The target is methylenetetrahydrofolate reductase from Lactobacillaceae, possibly a single domain of it.

Target sequence: MPLQYSFEITPSIDRVNLDGLLNLNPEFISITDRNHDMDNLMQSIQISDYIHANSSVDVVIHLTGIDKDEKRVKEMIDLMQQHDIHSVLALRGDKLSQNDTAVTFPHADRLIEFINQKYPHVNISGTCYLNSSDEEMKWLRQKIEKGCTNLISQFSFDANDYVDYLNQIEIDTPIWFGIMPVIGKSQTQKMLELTYSTAPDELNVLMTQHDDDFGEDGVKYTAGMINKIRQAGANHIHLYSLNNAENTKRIINKI

Starting nanobody, numbered sequentially: EVQLVESGGGLVQTGGSLRLSCTASGSSISIYNMGWYRQVPGTQYELVAGISVAGITAYEDSVKGRFTISRDNAKNTLYLQMNSLKPEDTGMYYCAGNDVTKFRRSWGQGTQVTVSS

The predicted pose of the binder on its target:
Amino acid sequence: MPLQYSFEITPSIDRVNLDGLLNLNPEFISITDRNHDMDNLMQSIQISDYIHANSSVDVVIHLTGIDKDEKRVKEMIDLMQQHDIHSVLALRGDKLSQNDTAVTFPHADRLIEFINQKYPHVNISGTCYLNSSDEEMKWLRQKIEKGCTNLISQFSFDANDYVDYLNQIEIDTPIWFGIMPVIGKSQTQKMLELTYSTAPDELNVLMTQHDDDFGEDGVKYTAGMINKIRQAGANHIHLYSLNNAENTKRIINKI
Amino acid sequence: EVQLVESGGGLVQTGGSLRLSCTASGSSISIYNMGWYRQVPGTQYELVAGISVAGITAYEDSVKGRFTISRDNAKNTLYLQMNSLKPEDTGMYYCAGNDVTKFRRSWGQGTQVTVSS
């Protein structure tokens, strides 16, 4: 089975990079939501309208439950439907505020359940971690039971994390494995800090050999990870494009 | 890719009933979240009813209690039973489906429903 790929973008992507990503013919593009409000949704919808007018690529809108009630979520999905958007990635958002114990969507499973019950024609994606602990598997199974039909995983810079997860997971729901491109030392260090992760040896060597921009070596590292997880049985990846079509193209051309 | 063809529309008097069918080919609807939409010319599409792959249903408030969406995966067919029809229900009715495995959305060509007073 050939590997299928999709891309994440933000609404700030310029036309040249958006066109470049569309020309790579991904299965879908997901659009992030920076501020979780209606203004950001309108920006995502404008990008979606462009994608619909200029390609056959499908759009998935990121939708968080944080700081929203049922009325707000309904307003957002109704607006998406007016623009022919019928797929969402349902996200938990930040941890609950210590000042407010009344939260409509404390976890993504309740958001998924609400959407599935009120909008059963809408496709709902959820997230998963590359972690098969009992607690993470409990939340994952609840998301699936409540209506999630696709998963997008967190990223790792270590292909072994994906391979180990693939060998341990016992679900039928398709998983689109999230891939963060390896572009430069500063970017990679920040991502490792944000995820509390340690770089695998191969990545440490790369970081030692460069002042910042990894260039073609970063592209090779990223494509190498994708090819290792493909060989382990992965059918789907979700590449975080960072709104950069040329780098994304270089990666896709090596897989 | 799924091909969707609607049928069962027509002219009916207020208070009457119609049953719309949407027959699919090229793929099984068992992997699709499905819906019926309607449009009066010059307006936006509005969702009438939806049904998930698991059989969960939801309805627009104005049709709740009067319309019933159902699916028969063995016949590869989606249905909309419309009872107690009102002139406001007049419009072009479309079947649509979202492949839950690939994010693709497909539309039928529509079937006209006209409710006379």
């Amino acid at each position: 089975m050939p590997l299928q790929y999709s891309f994440e973008i933000t609404p700030s992507i310029d036309r040249v990079n958006l066109d470049g990503l569309l020309n790579l013919n991904p299965e879908f593009i997901s659009i992030t939501d920076r501020n979780h409000d209606m203004d950001n949704l309108m920006q995502s919808i404008q990008i979606s309208d462009y994608i619909h007018a200029n390609s056959s690529v499908d759009v998935v809108i990121h939708l968080t439950g944080i700081d929203k009630d049922e009325k707000r979520v309904k307003e957002m999905i109704d607006l998406m439907q007016q623009h022919d958007i019928h797929s969402v990635l349902a996200l938990r958002g930040d941890k609950l505020s210590q000042n407010d114990t009344a939260v409509t969507f404390p976890h993504a499973d309740r958001l998924i359940e609400f959407i599935n019950q009120k909008y059963p024609h809408v496709n709902i994606s959820g997230t998963c971690y590359l972690n098969s602990s009992d607690e993470e598997m409990k939340w994952l199974r609840q998301k699936i039971e409540k209506g999630c039909t696709n998963l997008i995983s967190q990223f790792s810079f270590d292909a072994n994390d994906y391979v180990d997860y693939l060998n341990q997971i016992e679900i039928d729901t398709p998983i689109w494995f999230g891939i963060m491109p390896v572009i430069g030392k500063s970017q990679t260090q920040k991502m490792l800090e944000l995820t509390y992760s340690t770089a695998p040896d191969e990545l440490n060597v790369l970081m030692t050999q460069h002042d910042d921009d990894f260039g073609e070596d970063g592209v090779k590292y990223t494509a190498g990870m994708i090819n290792k997880i493909r060989q382990a049985g992965a059918n789907h990846i979700h590449l975080y494009s960072l709104n950069n079509a040329e780098n994304t193209k270089r990666i896709i051309n090596k897989i | 890719e799924v091909q969707l063809v609607e049928s069962g529309g027509g002219l009916v008097q207020t208070g009457g009933s119609l049953r719309l069918s949407c027959t699919a080919s090229g793929s099984s609807i068992s992997i699709y979240n499905m819906g019926w939409y309607r449009q009066v010319p010059g307006t936006q599409y509005e969702l009438v009813a939806g049904i998930s792959v698991a059989g969960i249903t939801a309805y627009e408030d104005s049709v709740k209690g009067r319309f019933t969406i159902s699916r028969d995966n063995a016949k590869n067919t989606l249905y909309l039973q419309m009872n107690s029809l009102k002139p406001e229900d007049t419009g072009m009715y479309y079947c649509a489906g979202n492949d839950v495995t690939k994010f693709r959305r497909s539309w039928g060509q529509g079937t006209q429903v006209t409710v006379s007073s």

Every structure and effect described here is a computed prediction, not a measurement.

Does G50->K/F103->H leave predicted binding increased, decreased or unchanged?

Result: Sharply decreased. In the starting design, our baseline, G50 in CDR2 only grazes the target's P120 and H121, while F103 in CDR3 rests against target F28, D58, V60, N150 and W176. The variant has no reliable pose. Lysine may crowd the interface, or histidine may be too polar for this partly hydrophobic patch.

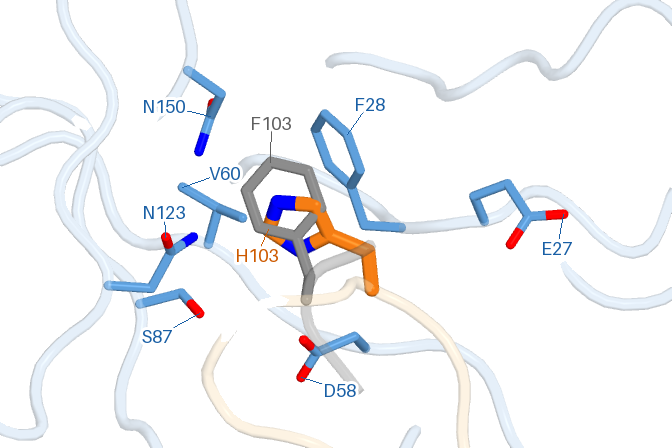
F103->H near target F28, V60 and N150, with the old side chain gray, the new one orange and target residues blue. Dashes in these pictures mark polar contacts in a single prediction; only those that persist from model to model count as bonds in the text.

Would you keep the S52->D/T57->I variant or drop it?

Result: Drop it; predicted binding suffers badly. In CDR2, S52 lies against target P120, and T57 just brushes Q117 and P120. The variant cannot be placed with confidence. A charge beside proline's nonpolar ring could be costly, but either mutation may be responsible.

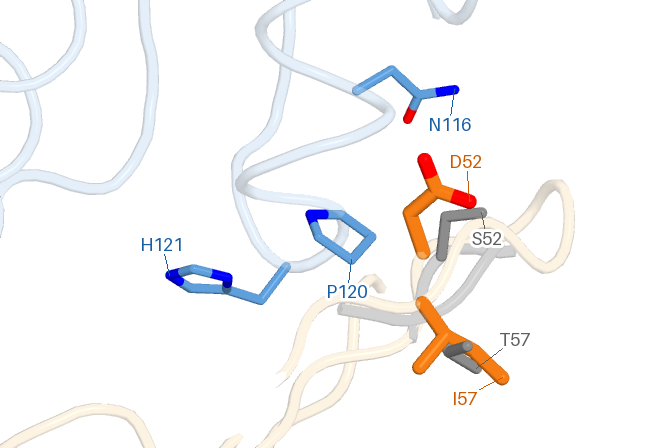
S52->D/T57->I, overlaid on the baseline's pose, near target N116, P120 and H121.

After F103->L, how well is this nanobody expected to bind?

Result: Probably far less well than before. Leucine is hydrophobic too, yet swapping it for the ring that covers target F28, V60 and W176 leaves no dependable pose. Hydrophobicity alone seems insufficient here.

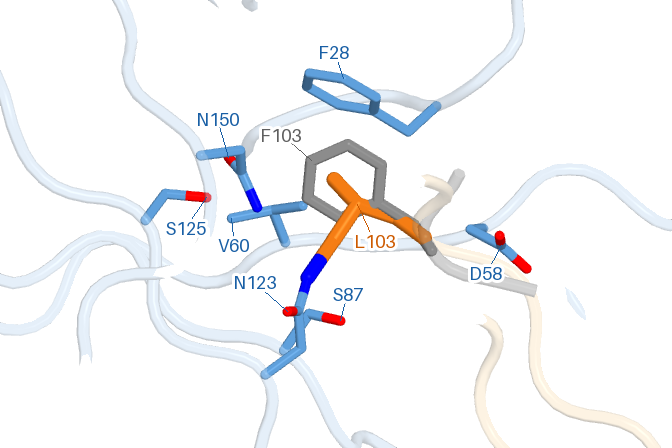
F103->L among target F28, D58, V60 and N150.

Does F103->P reduce predicted binding?

Result: No, it increases it, and this becomes the baseline. Proline stays against target F28 and V60 but gives up D58, N150 and W176. Its CDR3 neighbours pick up contacts: V100 makes a backbone hydrogen bond to target T149, T101 meets P174, and K102 forms a salt bridge with E27. Proline restricts the backbone as leucine cannot, and may hold the loop in a shape that suits these partners.

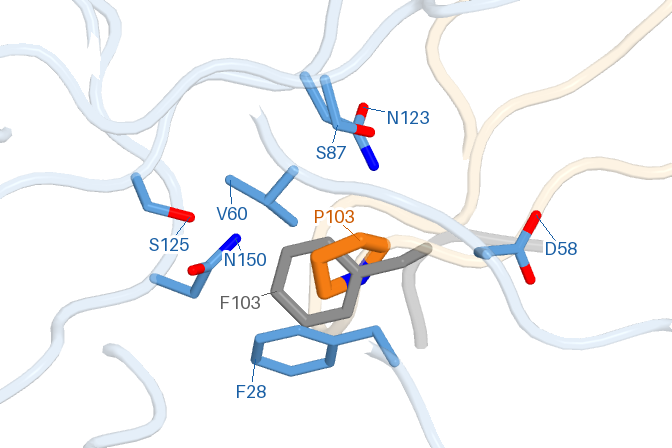
F103->P among target F28, V60, S87 and N150.

Would you predict V100->Q/R105->Y to be affinity-enhancing, affinity-reducing or neutral?

Result: Strongly affinity-reducing. In the baseline's CDR3, V100 leans on target T149 and hydrogen-bonds through the backbone to T149 and N150, while R105 lies against H86. No convincing pose survives. The longer, polar glutamine may unsettle those backbone bonds, though the tyrosine could equally be at fault.

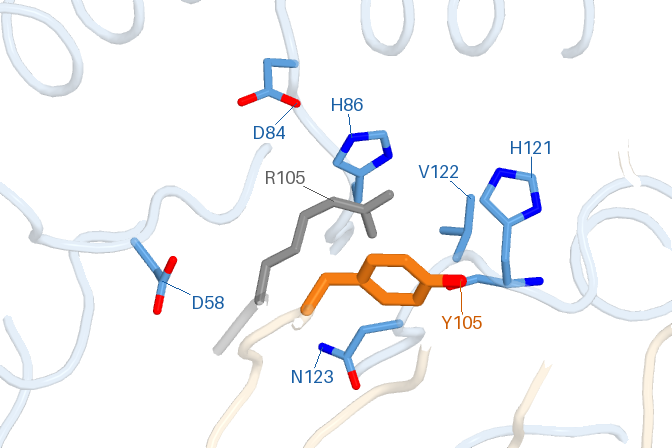
R105->Y near target D58, D84 and H86.

Is D99->H/T101->I deleterious to predicted binding?

Result: No, it is advantageous, and both mutations join the baseline. D99 makes a backbone hydrogen bond to target N123, which H99 hardly touches here. I101 keeps threonine's contact with target P174 and adds a backbone hydrogen bond to W176. In the framework, Y37 gains a hydrogen bond to target H121 and W107 one to D84, while N33 in CDR1 loses its bond to N123. Isoleucine plausibly suits the nonpolar P174, but the credit belongs to the pair.

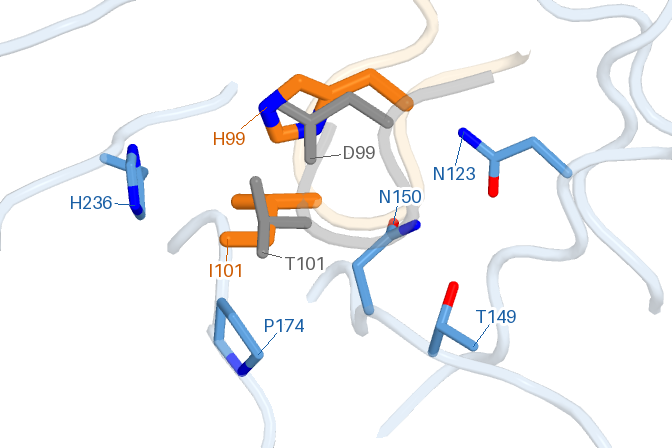
D99->H/T101->I near target N123, T149, N150 and P174.

With H99->F, is predicted binding increased, decreased or unchanged?

Result: Greatly decreased. H99 only skims target N123, yet with phenylalanine the complex has no trustworthy pose. So slight a contact does not explain the loss; perhaps a polar side chain here matters to the shape of CDR3.

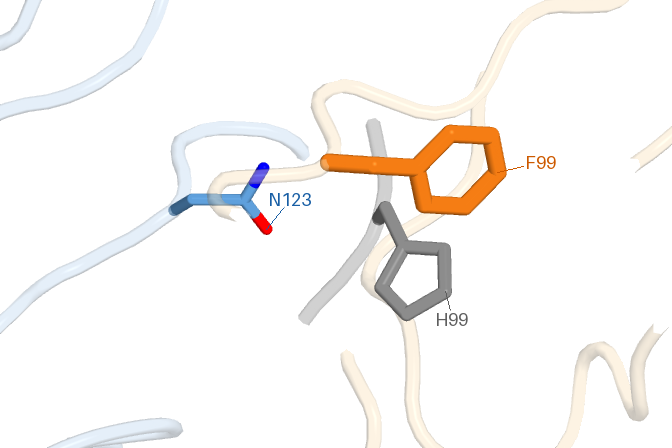
H99->F beside target N123.

Should we keep A58->M or drop it?

Result: Drop it; modelled binding falls steeply. Like alanine, methionine at this CDR2 position sits against target K118 and P120. The losses come elsewhere: binder Y37 no longer hydrogen-bonds to target H86, and K102 leaves both E27 and W176. The longer side chain may nudge the whole nanobody out of position.

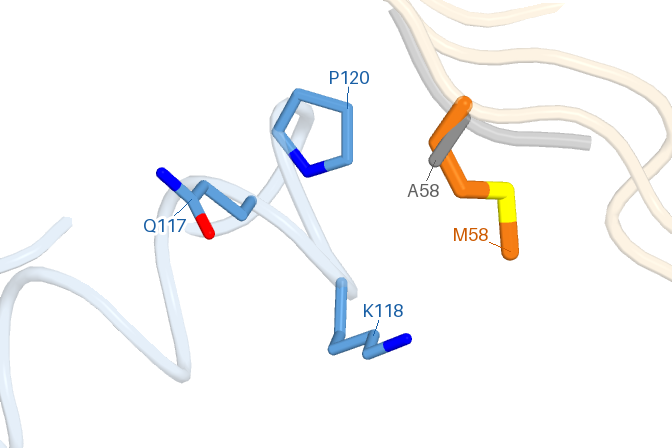
A58->M beside target Q117, K118 and P120.

How well should the nanobody bind after N98->K?

Result: Much less well, by prediction. N98 in CDR3 hydrogen-bonds to the backbone of target H86 and rests on N123. With lysine, no pose is credible. A short, neutral amide probably fits close to the target's backbone where a long, charged chain cannot.

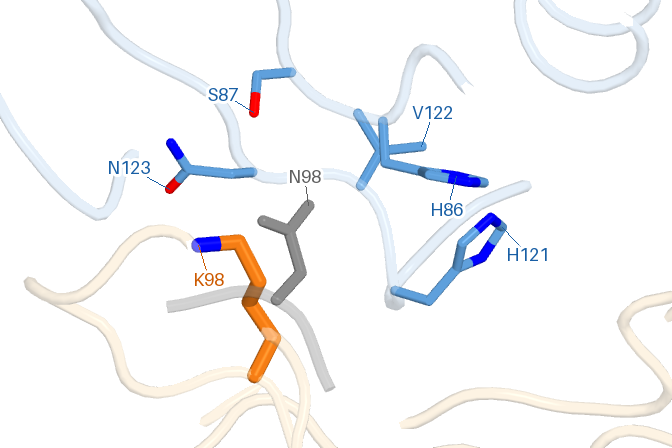
N98->K among target H86, H121 and N123.

Does P103->W reduce computed binding?

Result: Yes, by a wide margin. Tryptophan keeps proline's contacts with target F28, V60 and S87 and extends to D58, N150 and W176. Binder N33 regains its bond to N123, and R105 forms a salt bridge with D84. However, I101 loses its backbone bond to target W176, and K102 loses both E27 and W176. The large ring apparently gains its contacts at its neighbours' expense.

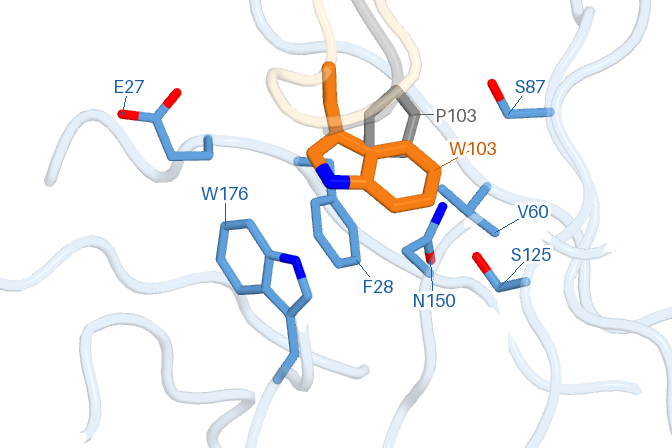
P103->W among target E27, F28, V60 and W176.

Is N33->D/I101->S predicted to enhance affinity, reduce it or be neutral?

Result: It is predicted to reduce affinity greatly. N33 lies against target P120 and H121 and hydrogen-bonds to the backbone of V122, whereas D33 holds no lasting contact. S101 keeps the backbone bond to target W176 but loses isoleucine's contact with P174, and the nanobody docks differently. Aspartate lacks asparagine's side-chain donor and serine offers little nonpolar surface, so either could contribute.

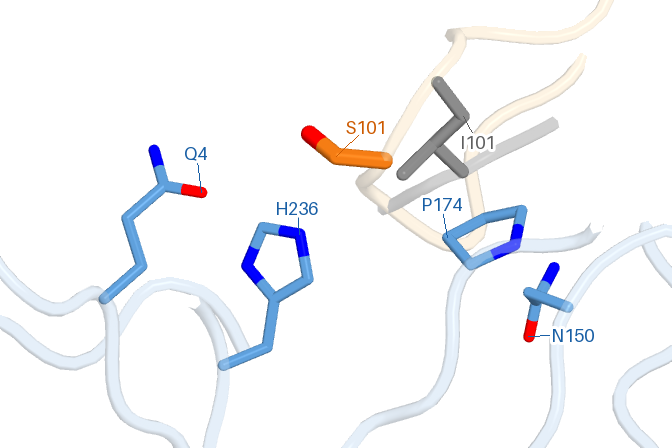
I101->S near target N150, P174 and H236.

Is S52->N/P103->F deleterious to modelled binding?

Result: Yes, severely. N52 stays on target P120 and adds a hydrogen bond to N116. F103 keeps F28 and V60, trading S87 for N123, N150 and W176. Binder R105 gains a salt bridge with target D84 but loses its hydrogen bond to H86, and K102 again parts from E27 and W176. That echo of tryptophan suggests the ring is involved, though N52 cannot be cleared.

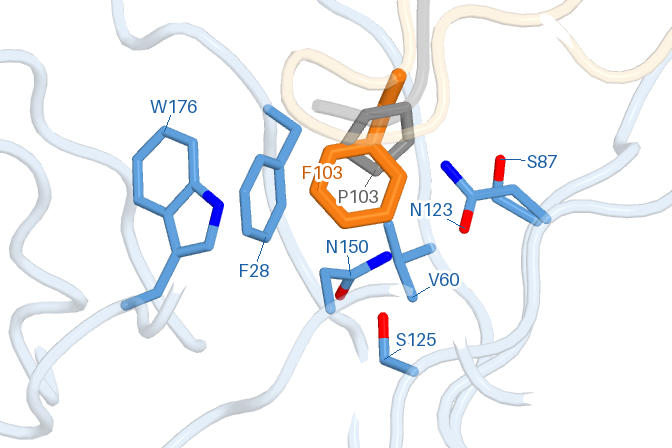
P103->F among target F28, V60, N150 and W176.

Does R105->F leave predicted binding increased, decreased or unchanged?

Result: Increased, so F105 enters the baseline. Phenylalanine gives up arginine's hydrogen bond to target H86, but still lies against that residue and keeps the backbone bond to D58. Binder Y37 now also packs against H121. An aromatic ring may suit the histidine better than a flexible, charged chain does. The earlier loss with tyrosine could therefore stem from its hydroxyl or from the accompanying V100->Q.

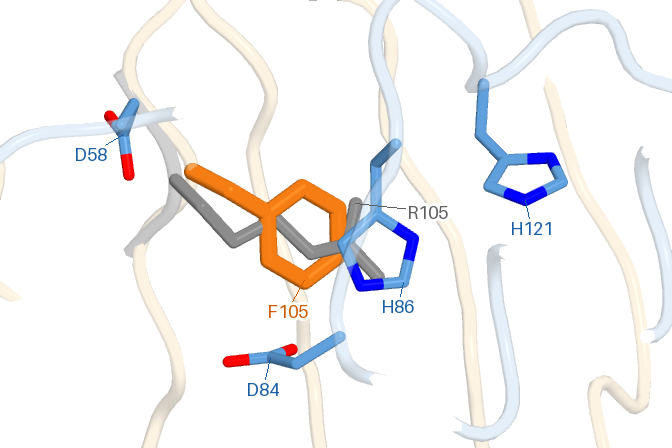
R105->F near target D58, D84, H86 and H121.

Would you keep G35->T/S52->H or drop it?

Result: Drop it; predicted binding suffers. T35 in CDR1 presses on target H121, which glycine scarcely reaches. H52 keeps P120, adds N116 and G147, and hydrogen-bonds to the G147 backbone, while binder N33 gains a bond to the P120 backbone. Yet binder Y37 stops packing against H121, and I56 leaves P120. The added bulk may displace better contacts than it creates.

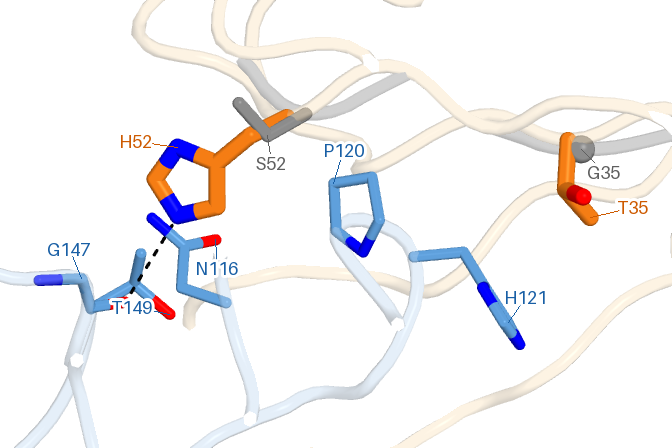
G35->T/S52->H near target N116, P120, H121 and G147.

After P103->Y, how well is this nanobody expected to bind?

Result: Probably far less well than before. Tyrosine keeps target F28, V60 and S87, exchanges N123 for N150, and hydrogen-bonds to S125 and N150. As with tryptophan, binder I101 loses its backbone bond to W176, and K102 loses E27 and W176. The new bonds do not seem to repay the disturbance to the loop.

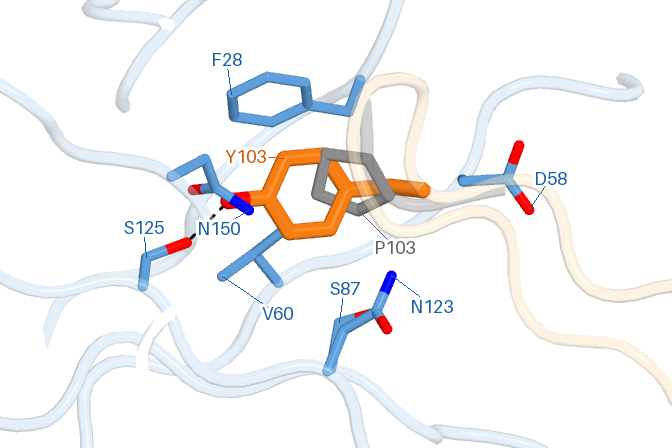
P103->Y among target F28, V60, S125 and N150.

The best design overall carries D99->H/T101->I/F103->P/R105->F. It is predicted to bind far better than the start, with a confidently modelled interface.

Final sequence: EVQLVESGGGLVQTGGSLRLSCTASGSSISIYNMGWYRQVPGTQYELVAGISVAGITAYEDSVKGRFTISRDNAKNTLYLQMNSLKPEDTGMYYCAGNHVIKPRFSWGQGTQVTVSS

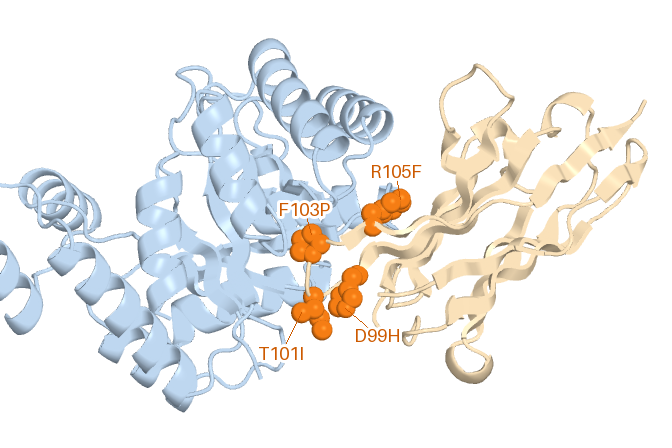
The final complex, with the target pale blue, the binder pale orange and the side chains that differ from the start as orange spheres.

So what does this target want from a binder? The predictions favor a CDR3 that lies along its strands and adjoining loops, with backbone hydrogen bonds from binder H99 to target N123, V100 to T149 and N150, I101 to W176, and R104 and F105 to D58. They favor proline at 103 against target F28 and V60, apparently leaving K102 free to reach E27 and W176. Phenylalanine is preferred at 105 against target H86, and a short amide at 98 to meet the target's backbone. Nonpolar I101 beside target P174 is favored together with H99.

Around target P120 and H121, the predictions favor keeping the binder's neutral N33 and small G35, G50, S52 and A58, although only position 58 is tested alone. Framework Y37 hydrogen-bonds to target Q81, H86 and H121, and W107 to D84.

The predictions argue against leucine or an aromatic ring in place of proline at 103, lysine at 98, phenylalanine at 99 and methionine at 58. Above all, they discourage enlarging one side chain for extra contacts when its neighbours lose theirs.